# Side-chain substitutions in a minibinder for molybdenum cofactor biosynthesis protein B

The target was molybdenum cofactor biosynthesis protein B.

Target sequence: MSVQEHKQEAPDIVRCKVITVSDTRTDETDKSGKLMISFLEEAGHHIAAYEIVKDEKDALQRSVLAGCMDEQTDAVLLNGGTGIADRDVTIEAITPLFSKELPGFGEIFRMLSYTEDIGSAAIMSRATAGVIQHTAVFSTPGSSGAVKLAMNKLIIPELAHVVREIRKDK

Starting binder sequence: MRGRYRERYYDDPAADFYEIEIEDGDRTILVAARKKPSPNPNYLVIDPDGVLTPFYTLAEVEAELARLLQ

A model of the two together, with the target as the first chain:
């Protein structure tokens, strides 16, 4: 076994918590959460937990914190609650929790959203990613189009690499 | 005094941690504590502004809560 093989090891399977932020959706109606789960499973990742949480800052923070405290969870993926209405609190709830931000996630997501999906409406599309303790966290808008774009173009291609980088000095 | 703020306790038997939610008027503090030893900090505190601070000891958490609840 070569030294080069050891230096190139990365986790192939990421254990994920999926959170849908919605006042109205149920397990039966949450198409975006199920789509997010299907992308993760098709890529070979594991669903550690799935939860629907109301658009309330304290409930959101508790759900995210639970994912970060669970040592069987490597990443938390949120969809929903990212618009600009008073009830849209996901970005405000999670951004202060980050020890490190990944500002490129939101930047590239909006660029792709502009060019491939919704045009100039992308200026209202809030999305963010970062690290809380040793857990990767990604937040997308809640529409199926936004979830598909973020998962296909950004999260699935980079998820294992991001988790490996977080663990590198652990 | 002890009647000034409310505490809500969350202890899911299936989880490896428990949570305390402390409400002081409009201010909310969240505390999570691991039930078992871990190389990670045993305690996480989210202050009313949403800022997360990790701690290794209960004494550190108690000092932070005293500061936040002044």
């Amino acid at each position: 076994m070569s030294v080069q093989e050891h230096k190139q090891e990365a986790p192939d399977i990421v254990r994920c918590k999926v959170i849908t932020v919605s006042d109205t959706r149920t397990d039966e109606t949450d198409k975006s959460g199920k789509l997010m789960i299907s992308f993760l499973e098709e890529a070979g990742h594991h669903i550690a937990a799935y939860e629907i949480v109301k658009d309330e800052k304290d409930a959101l923070q508790r759900s995210v914190l639970a994912g970060c405290m669970d040592e069987q969870t490597d990443a938390v993926l949120l969809n929903g609650g990212t618009g600009i209405a008073d009830r849209d609190v996901t970005i405000e709830a999670i951004t202060p929790l980050f020890s490190k931000e990944l500002p490129g996630f939101g930047e590239i997501f909006r660029m792709l959203s502009y060019t491939e999906d919704i045009g100039s409406a992308a200026i209202m599309s809030r999305a963010t990613a970062g690290v809380i303790q040793h857990t990767a966290v990604f937040s997308t808008p809640g529409s199926s189009g936004a979830v598909k774009l973020a998962m296909n173009k950004l999260i699935i291609p980079e998820l294992a690499h991001v988790v490996r980088e977080i663990r590198k000095d652990k | 005094m002890r009647g000034r703020y409310r505490e809500r306790y969350y202890d899911d038997p299936a989880a490896d941690f428990y949570e305390i939610e402390i409400e002081d008027g409009d201010r909310t503090i969240l505390v999570a504590a691991r039930k078992k030893p871990s190389p990670n900090p045993n305690y996480l505190v989210i202050d009313p502004d949403g800022v997360l601070t990790p701690f290794y000891t209960l004494a550190e958490v108690e000092a932070e809560l005293a500061r936040l609840l002044q």

All structures and outcomes here are computed predictions, untested by experiment.

## 1. Arginine 34 to asparagine

Arg34, on the binder's third strand, formed a salt bridge with the target's Glu71, lay against Met69 and hydrogen-bonded to that methionine's backbone. With asparagine in its place, computed binding went down. No reliable pose emerged, but a short, neutral side chain probably could not replace those interactions. The starting design remained the parent sequence, the best so far and the basis for the next variant.

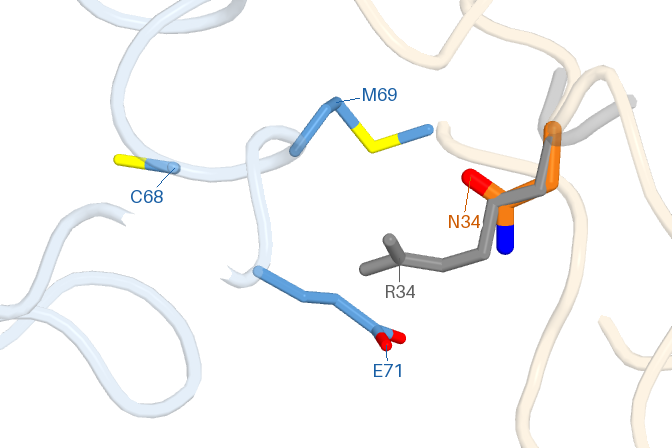
Arginine 34 (gray) to asparagine (orange), overlaid on the parent pose, with target Cys68, Met69 and Glu71 in blue. Here and below, any dashes link polar atoms that lie close in one sampled model; the text counts only contacts that most of the models share.

## 2. Leucine 44 to glutamine

On the binder's fourth strand, Leu44 touched the target's Leu65, Met69 and Gln133. Glutamine lowered computed binding and was dropped. The binder's placement became uncertain, perhaps because a polar amide suited this largely hydrophobic patch poorly.

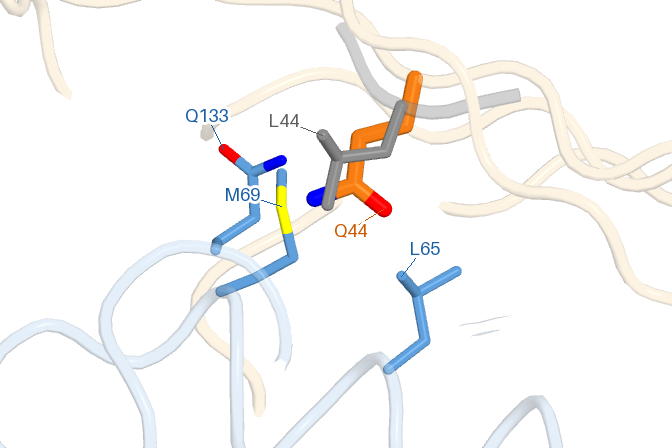
Leucine 44 to glutamine, overlaid on the parent pose beside target Leu65, Met69 and Gln133.

## 3. Asparagine 40 to arginine

Asn40, in a binder loop, hydrogen-bonded to the target's His134. Computed binding went up sharply with arginine, and this variant became the parent sequence. Arg40 rested against target Glu71 and His134, while binder Leu52 and Pro54 gained contact with target Gln133. Longer reach and a positive charge near the glutamate may both have helped.

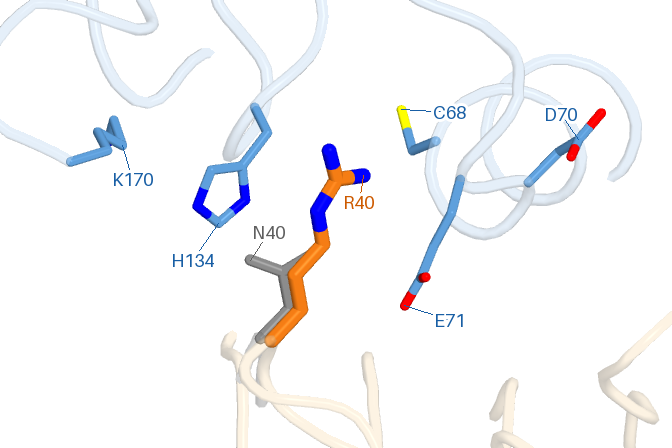
Asparagine 40 to arginine, with target Cys68, Asp70, Glu71, His134 and Lys170.

## 4. Glutamate 21 to glutamine, alanine 33 to valine, isoleucine 46 to valine

The binder's Glu21, on strand two, sat near the like-charged target Asp58. Ala33, on strand three, grazed target Met69, and Ile46, on strand four, touched target Gln61, Leu65 and Leu97. Together the substitutions raised computed binding, and all were carried forward.

Gln21 hydrogen-bonded to target Arg62, Val33 stayed marginal, and Val46 kept the leucines but lost Gln61. Binder Glu19 traded its salt bridge with Arg62 for packing. Relief of charge repulsion is a plausible reason for the gain, though no substitution was tested alone.

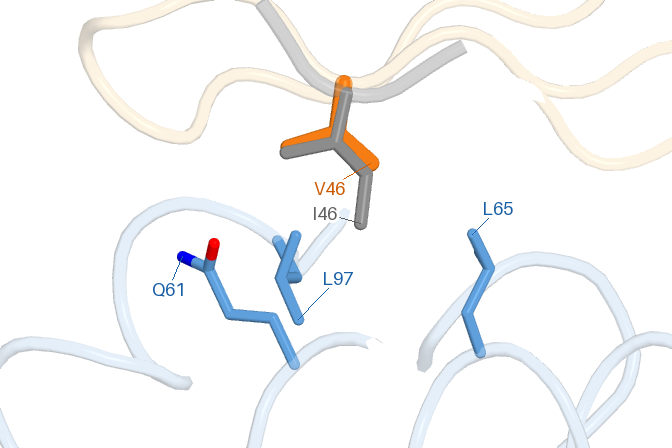
Isoleucine 46 to valine, with target Gln61, Leu65 and Leu97.

## 5. Arginine 34 to aspartate

The binder's Arg34 still engaged target Met69 and Glu71. Aspartate sent computed binding far down and was rejected. There was no dependable pose, but placing a negative charge near Glu71 likely turned attraction into repulsion.

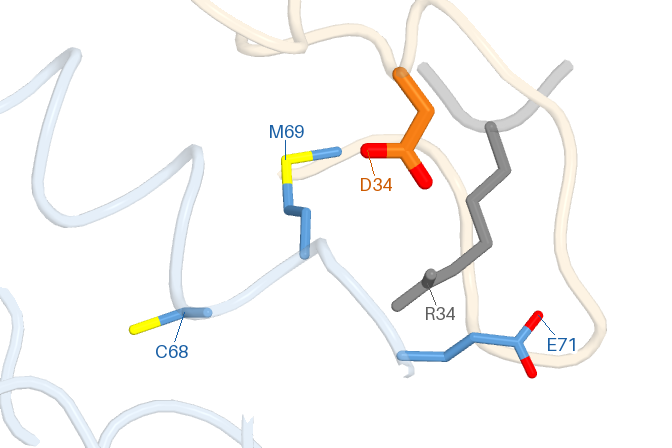
Arginine 34 to aspartate, with target Cys68, Met69 and Glu71.

## 6. Leucine 30 to glycine, alanine 32 to valine, arginine 40 to glutamate

Along the binder's third strand, Leu30 touched target Gln61 and Arg62, and Ala32 touched target Leu65 and Met69. The loop's Arg40 met target Glu71 and His134. Computed binding fell steeply, so the parent sequence stood. With the complex poorly defined, lost packing, crowding and charge reversal all remained possible causes.

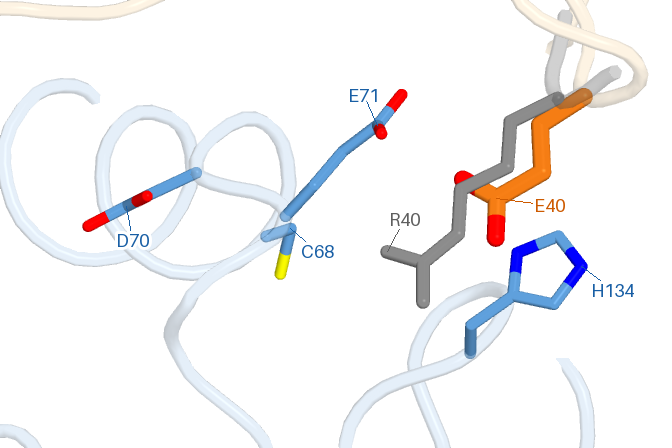
Arginine 40 to glutamate, overlaid on the parent pose beside target Cys68, Asp70, Glu71 and His134.

## 7. Glutamate 19 to lysine, arginine 40 to glutamate, proline 48 to valine

Glu19, on the binder's second strand, contacted target Arg62 and hydrogen-bonded to the backbone of target Ala66. In the binder's loops, Arg40 met target Glu71 and His134, and Pro48 brushed target Lys57. The variant was discarded after a large drop in computed binding. It gave no trustworthy pose. Glu40, shared with the previous variant, may have repelled Glu71, but its effect was not isolated.

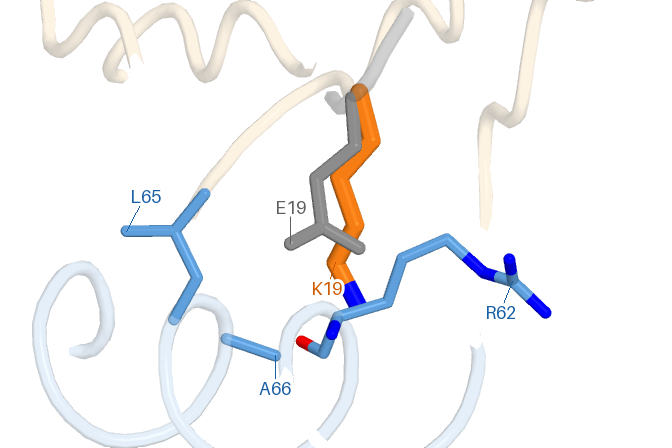
Glutamate 19 to lysine, overlaid on the parent pose beside target Arg62, Leu65 and Ala66.

## 8. Phenylalanine 17 to aspartate

Phe17, on the binder's second strand, lay against target Ala66, Met69 and Asp70. Computed binding held about steady with aspartate, and the parent sequence kept phenylalanine. Asp17 still reached Ala66 and Met69, suggesting that the ring was dispensable. Elsewhere, binder Asp16 met the like-charged target Asp70, Gln21 gained contact with target Asp58, and Leu44 lost target Leu65.

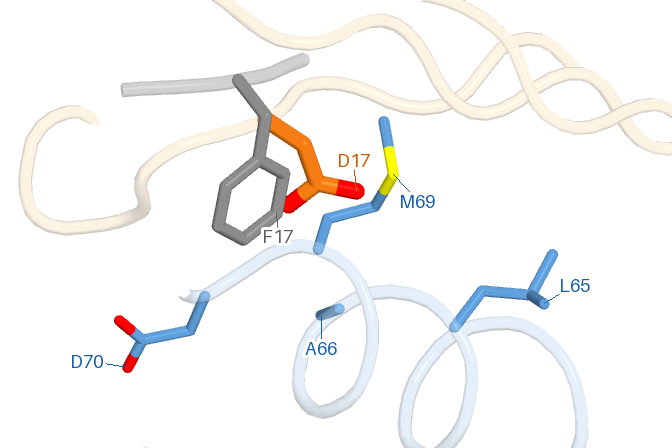
Phenylalanine 17 to aspartate, with target Leu65, Ala66, Met69 and Asp70.

## 9. Glutamine 21 to arginine, valine 33 to alanine, leucine 52 to alanine

In the binder, Gln21 hydrogen-bonded to target Arg62, Val33 skimmed target Met69, and Leu52, on strand five, touched target Leu97 and Gln133. Computed binding went down a long way, and none of the substitutions was kept. The docking was unresolved. Arg21 might have repelled Arg62, or Ala52 might have been too small to cover Leu97.

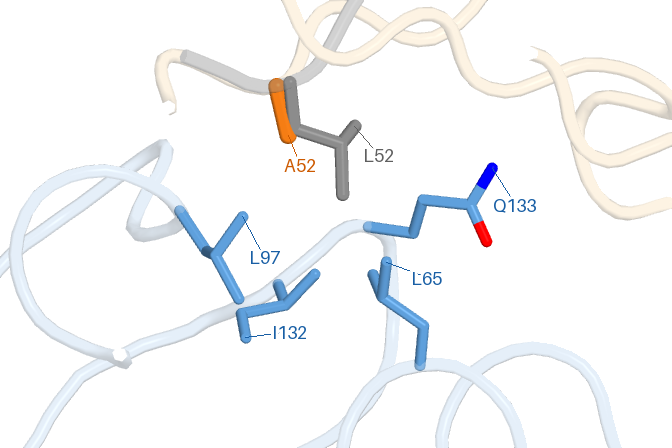
Leucine 52 to alanine, with target Leu65, Leu97, Ile132 and Gln133.

## 10. Leucine 30 to glutamate

The binder's Leu30 leaned on target Gln61 and Arg62. Glutamate brought a steep fall in computed binding, so leucine stayed. No convincing pose was found. Although glutamate can pair with arginine, partly burying its charge probably cost more than any pairing could return.

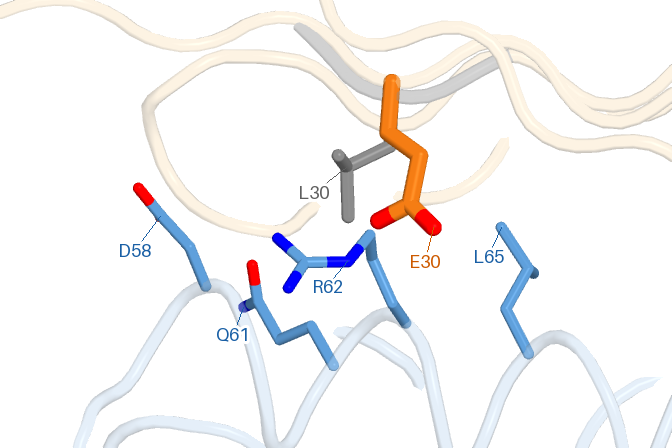
Leucine 30 to glutamate, overlaid on the parent pose beside target Asp58, Gln61, Arg62 and Leu65.

## 11. Arginine 34 to methionine

Binder Arg34 combined packing with polar bonds to target Met69 and Glu71. With methionine, computed binding dropped heavily, and the variant was set aside. Its pose was uncertain. Methionine is long and flexible but cannot form a salt bridge or donate a side-chain hydrogen bond, which suggests that arginine's charged tip mattered.

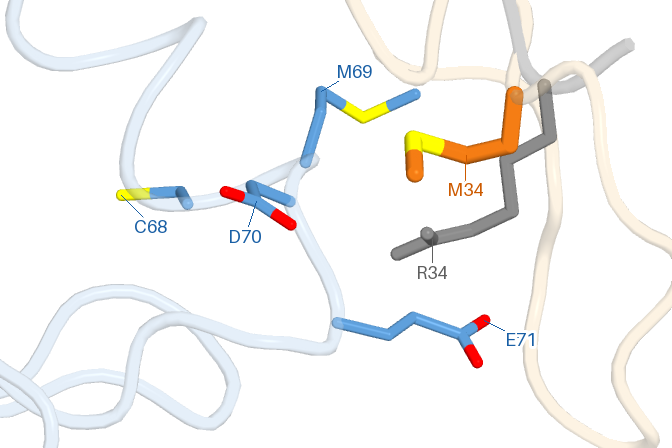
Arginine 34 to methionine, overlaid on the parent pose beside target Cys68, Met69, Asp70 and Glu71.

## 12. Arginine 40 to lysine

Binder Arg40 lay against target Glu71 and His134. Lysine took computed binding far down, leaving the parent sequence unchanged. The variant could not be placed reliably. Positive charge alone was apparently insufficient, and arginine's broad, flat guanidinium group may have fitted this surface better.

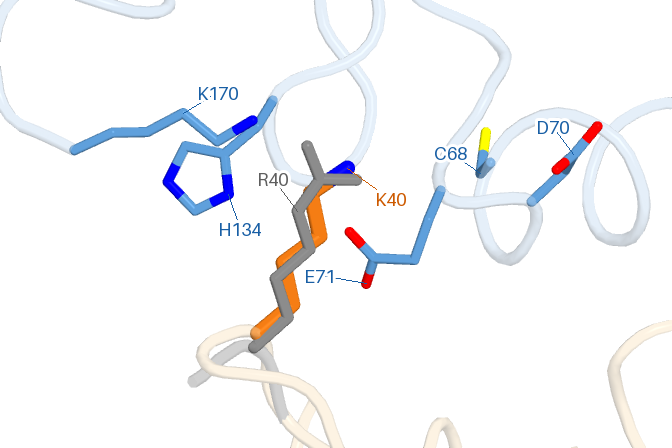
Arginine 40 to lysine, with target Cys68, Asp70, Glu71, His134 and Lys170.

## 13. Glutamate 19 to isoleucine

Binder Glu19 touched target Arg62 and hydrogen-bonded to the backbone of target Ala66. Computed binding rose strongly with isoleucine, making this variant the new parent sequence. Ile19 nestled against the target's Arg62, Leu65 and Ala66. Covering this stretch of helix with a hydrophobic side chain, with no carboxylate to strip of water, likely outweighed the lost hydrogen bond.

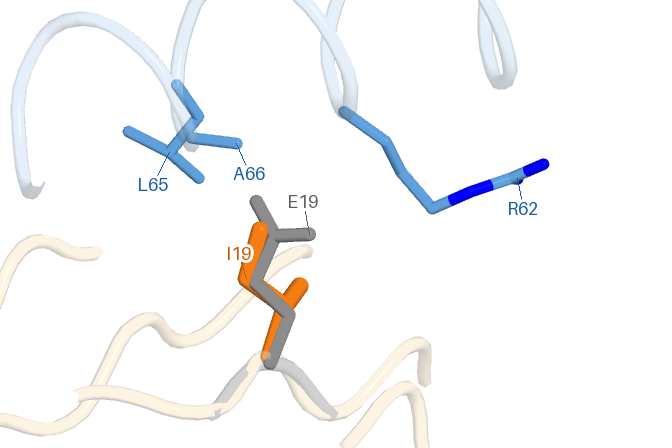
Glutamate 19 to isoleucine, with target Arg62, Leu65 and Ala66.

## 14. Alanine 32 to methionine

The binder's small Ala32 faced target Leu65 and Met69. Methionine lowered computed binding greatly and was not retained. Met32 touched the same residues, but binder Ile19 lost target Leu65 and Ala66, and binder Thr28 lost its hydrogen bond to target Asp58. The extra bulk seems to have pushed neighboring side chains away from the helix.

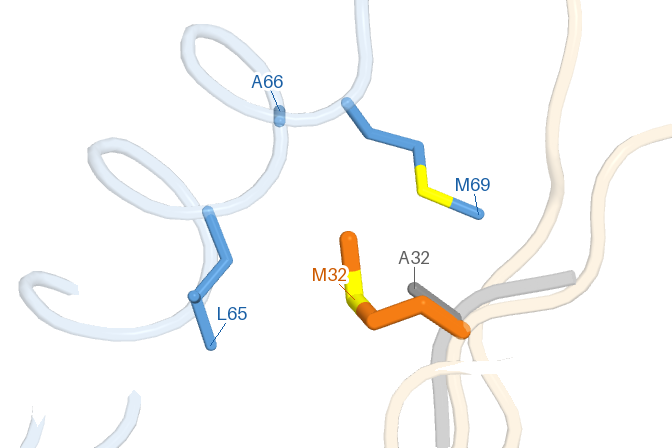
Alanine 32 to methionine, with target Leu65, Ala66 and Met69.

## 15. Proline 48 to aspartate

Pro48, in a binder loop, made only glancing contact with target Lys57. Aspartate left computed binding essentially unchanged, and proline stayed. Asp48 hydrogen-bonded to Lys57 through its own backbone, but at the interface's edge such a bond may offer little advantage over one with water.

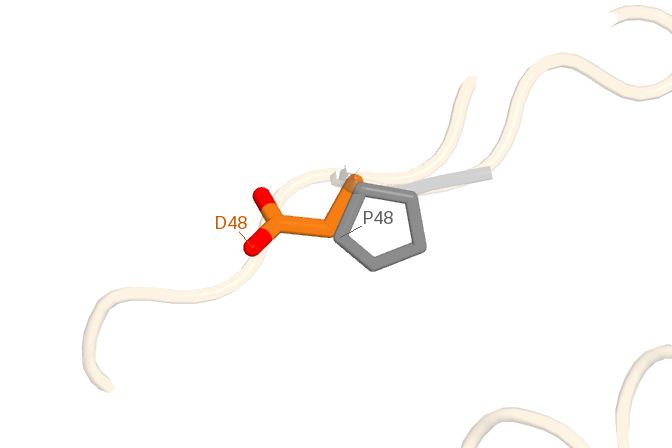
Proline 48 to aspartate, with no target residue near enough to draw.

## 16. Alanine 32 to tyrosine, arginine 34 to glutamate, leucine 44 to valine

All three binder residues touched target Met69. Ala32 and Leu44 also shared target Leu65, Leu44 reached target Gln133, and Arg34 paired with target Glu71. Computed binding plunged, and the variant was rejected. Without a credible pose, crowding by tyrosine, repulsion from glutamate and valine's shorter reach could each have contributed.

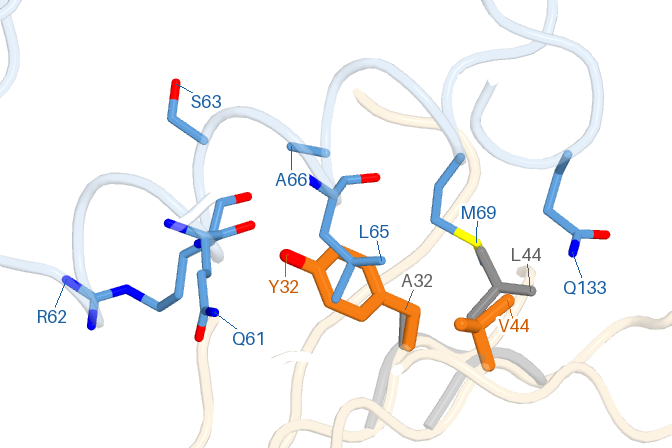
Leucine 44 to valine and alanine 32 to tyrosine, overlaid on the parent pose near target residues including Leu65, Met69 and Gln133.

## What the predictions favor

The best design was variant 13, with computed binding far above the start. It carried glutamate 19 to isoleucine, glutamate 21 to glutamine, alanine 33 to valine, asparagine 40 to arginine and isoleucine 46 to valine.

Final binder sequence: MRGRYRERYYDDPAADFYIIQIEDGDRTILVAVRKKPSPRPNYLVVDPDGVLTPFYTLAEVEAELARLLQ

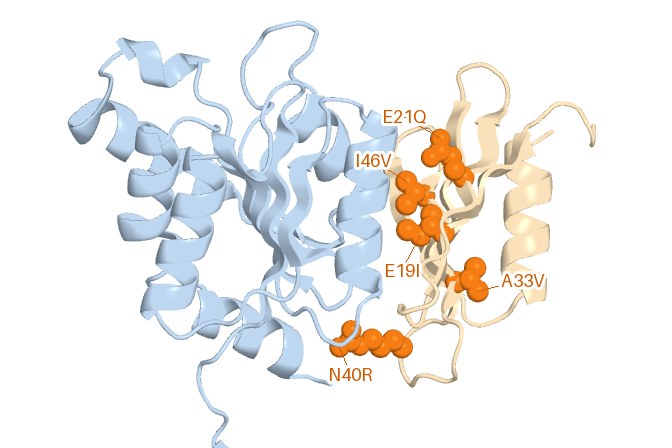
The final complex, with the target pale blue, the binder pale orange and substituted side chains as orange spheres.

The predictions favor a hydrophobic binder sheet covering the target's Leu65, Ala66, Met69 and Leu97. On the binder, that means isoleucine at 19, leucines at 30 and 44, and a small alanine at 32. Val46 and Leu52 extend this surface and neutral Gln21 bonds to target Arg62, although these positions were only varied in combinations.

Near target Glu71 and His134, the predictions favor arginine at both binder positions 34 and 40. Binder positions 17 and 48 appear more forgiving, since each tolerated aspartate. The things to avoid are polar or charged replacements for the leucines at 30 and 44, bulk at 32, and giving up either arginine, even for lysine at 40.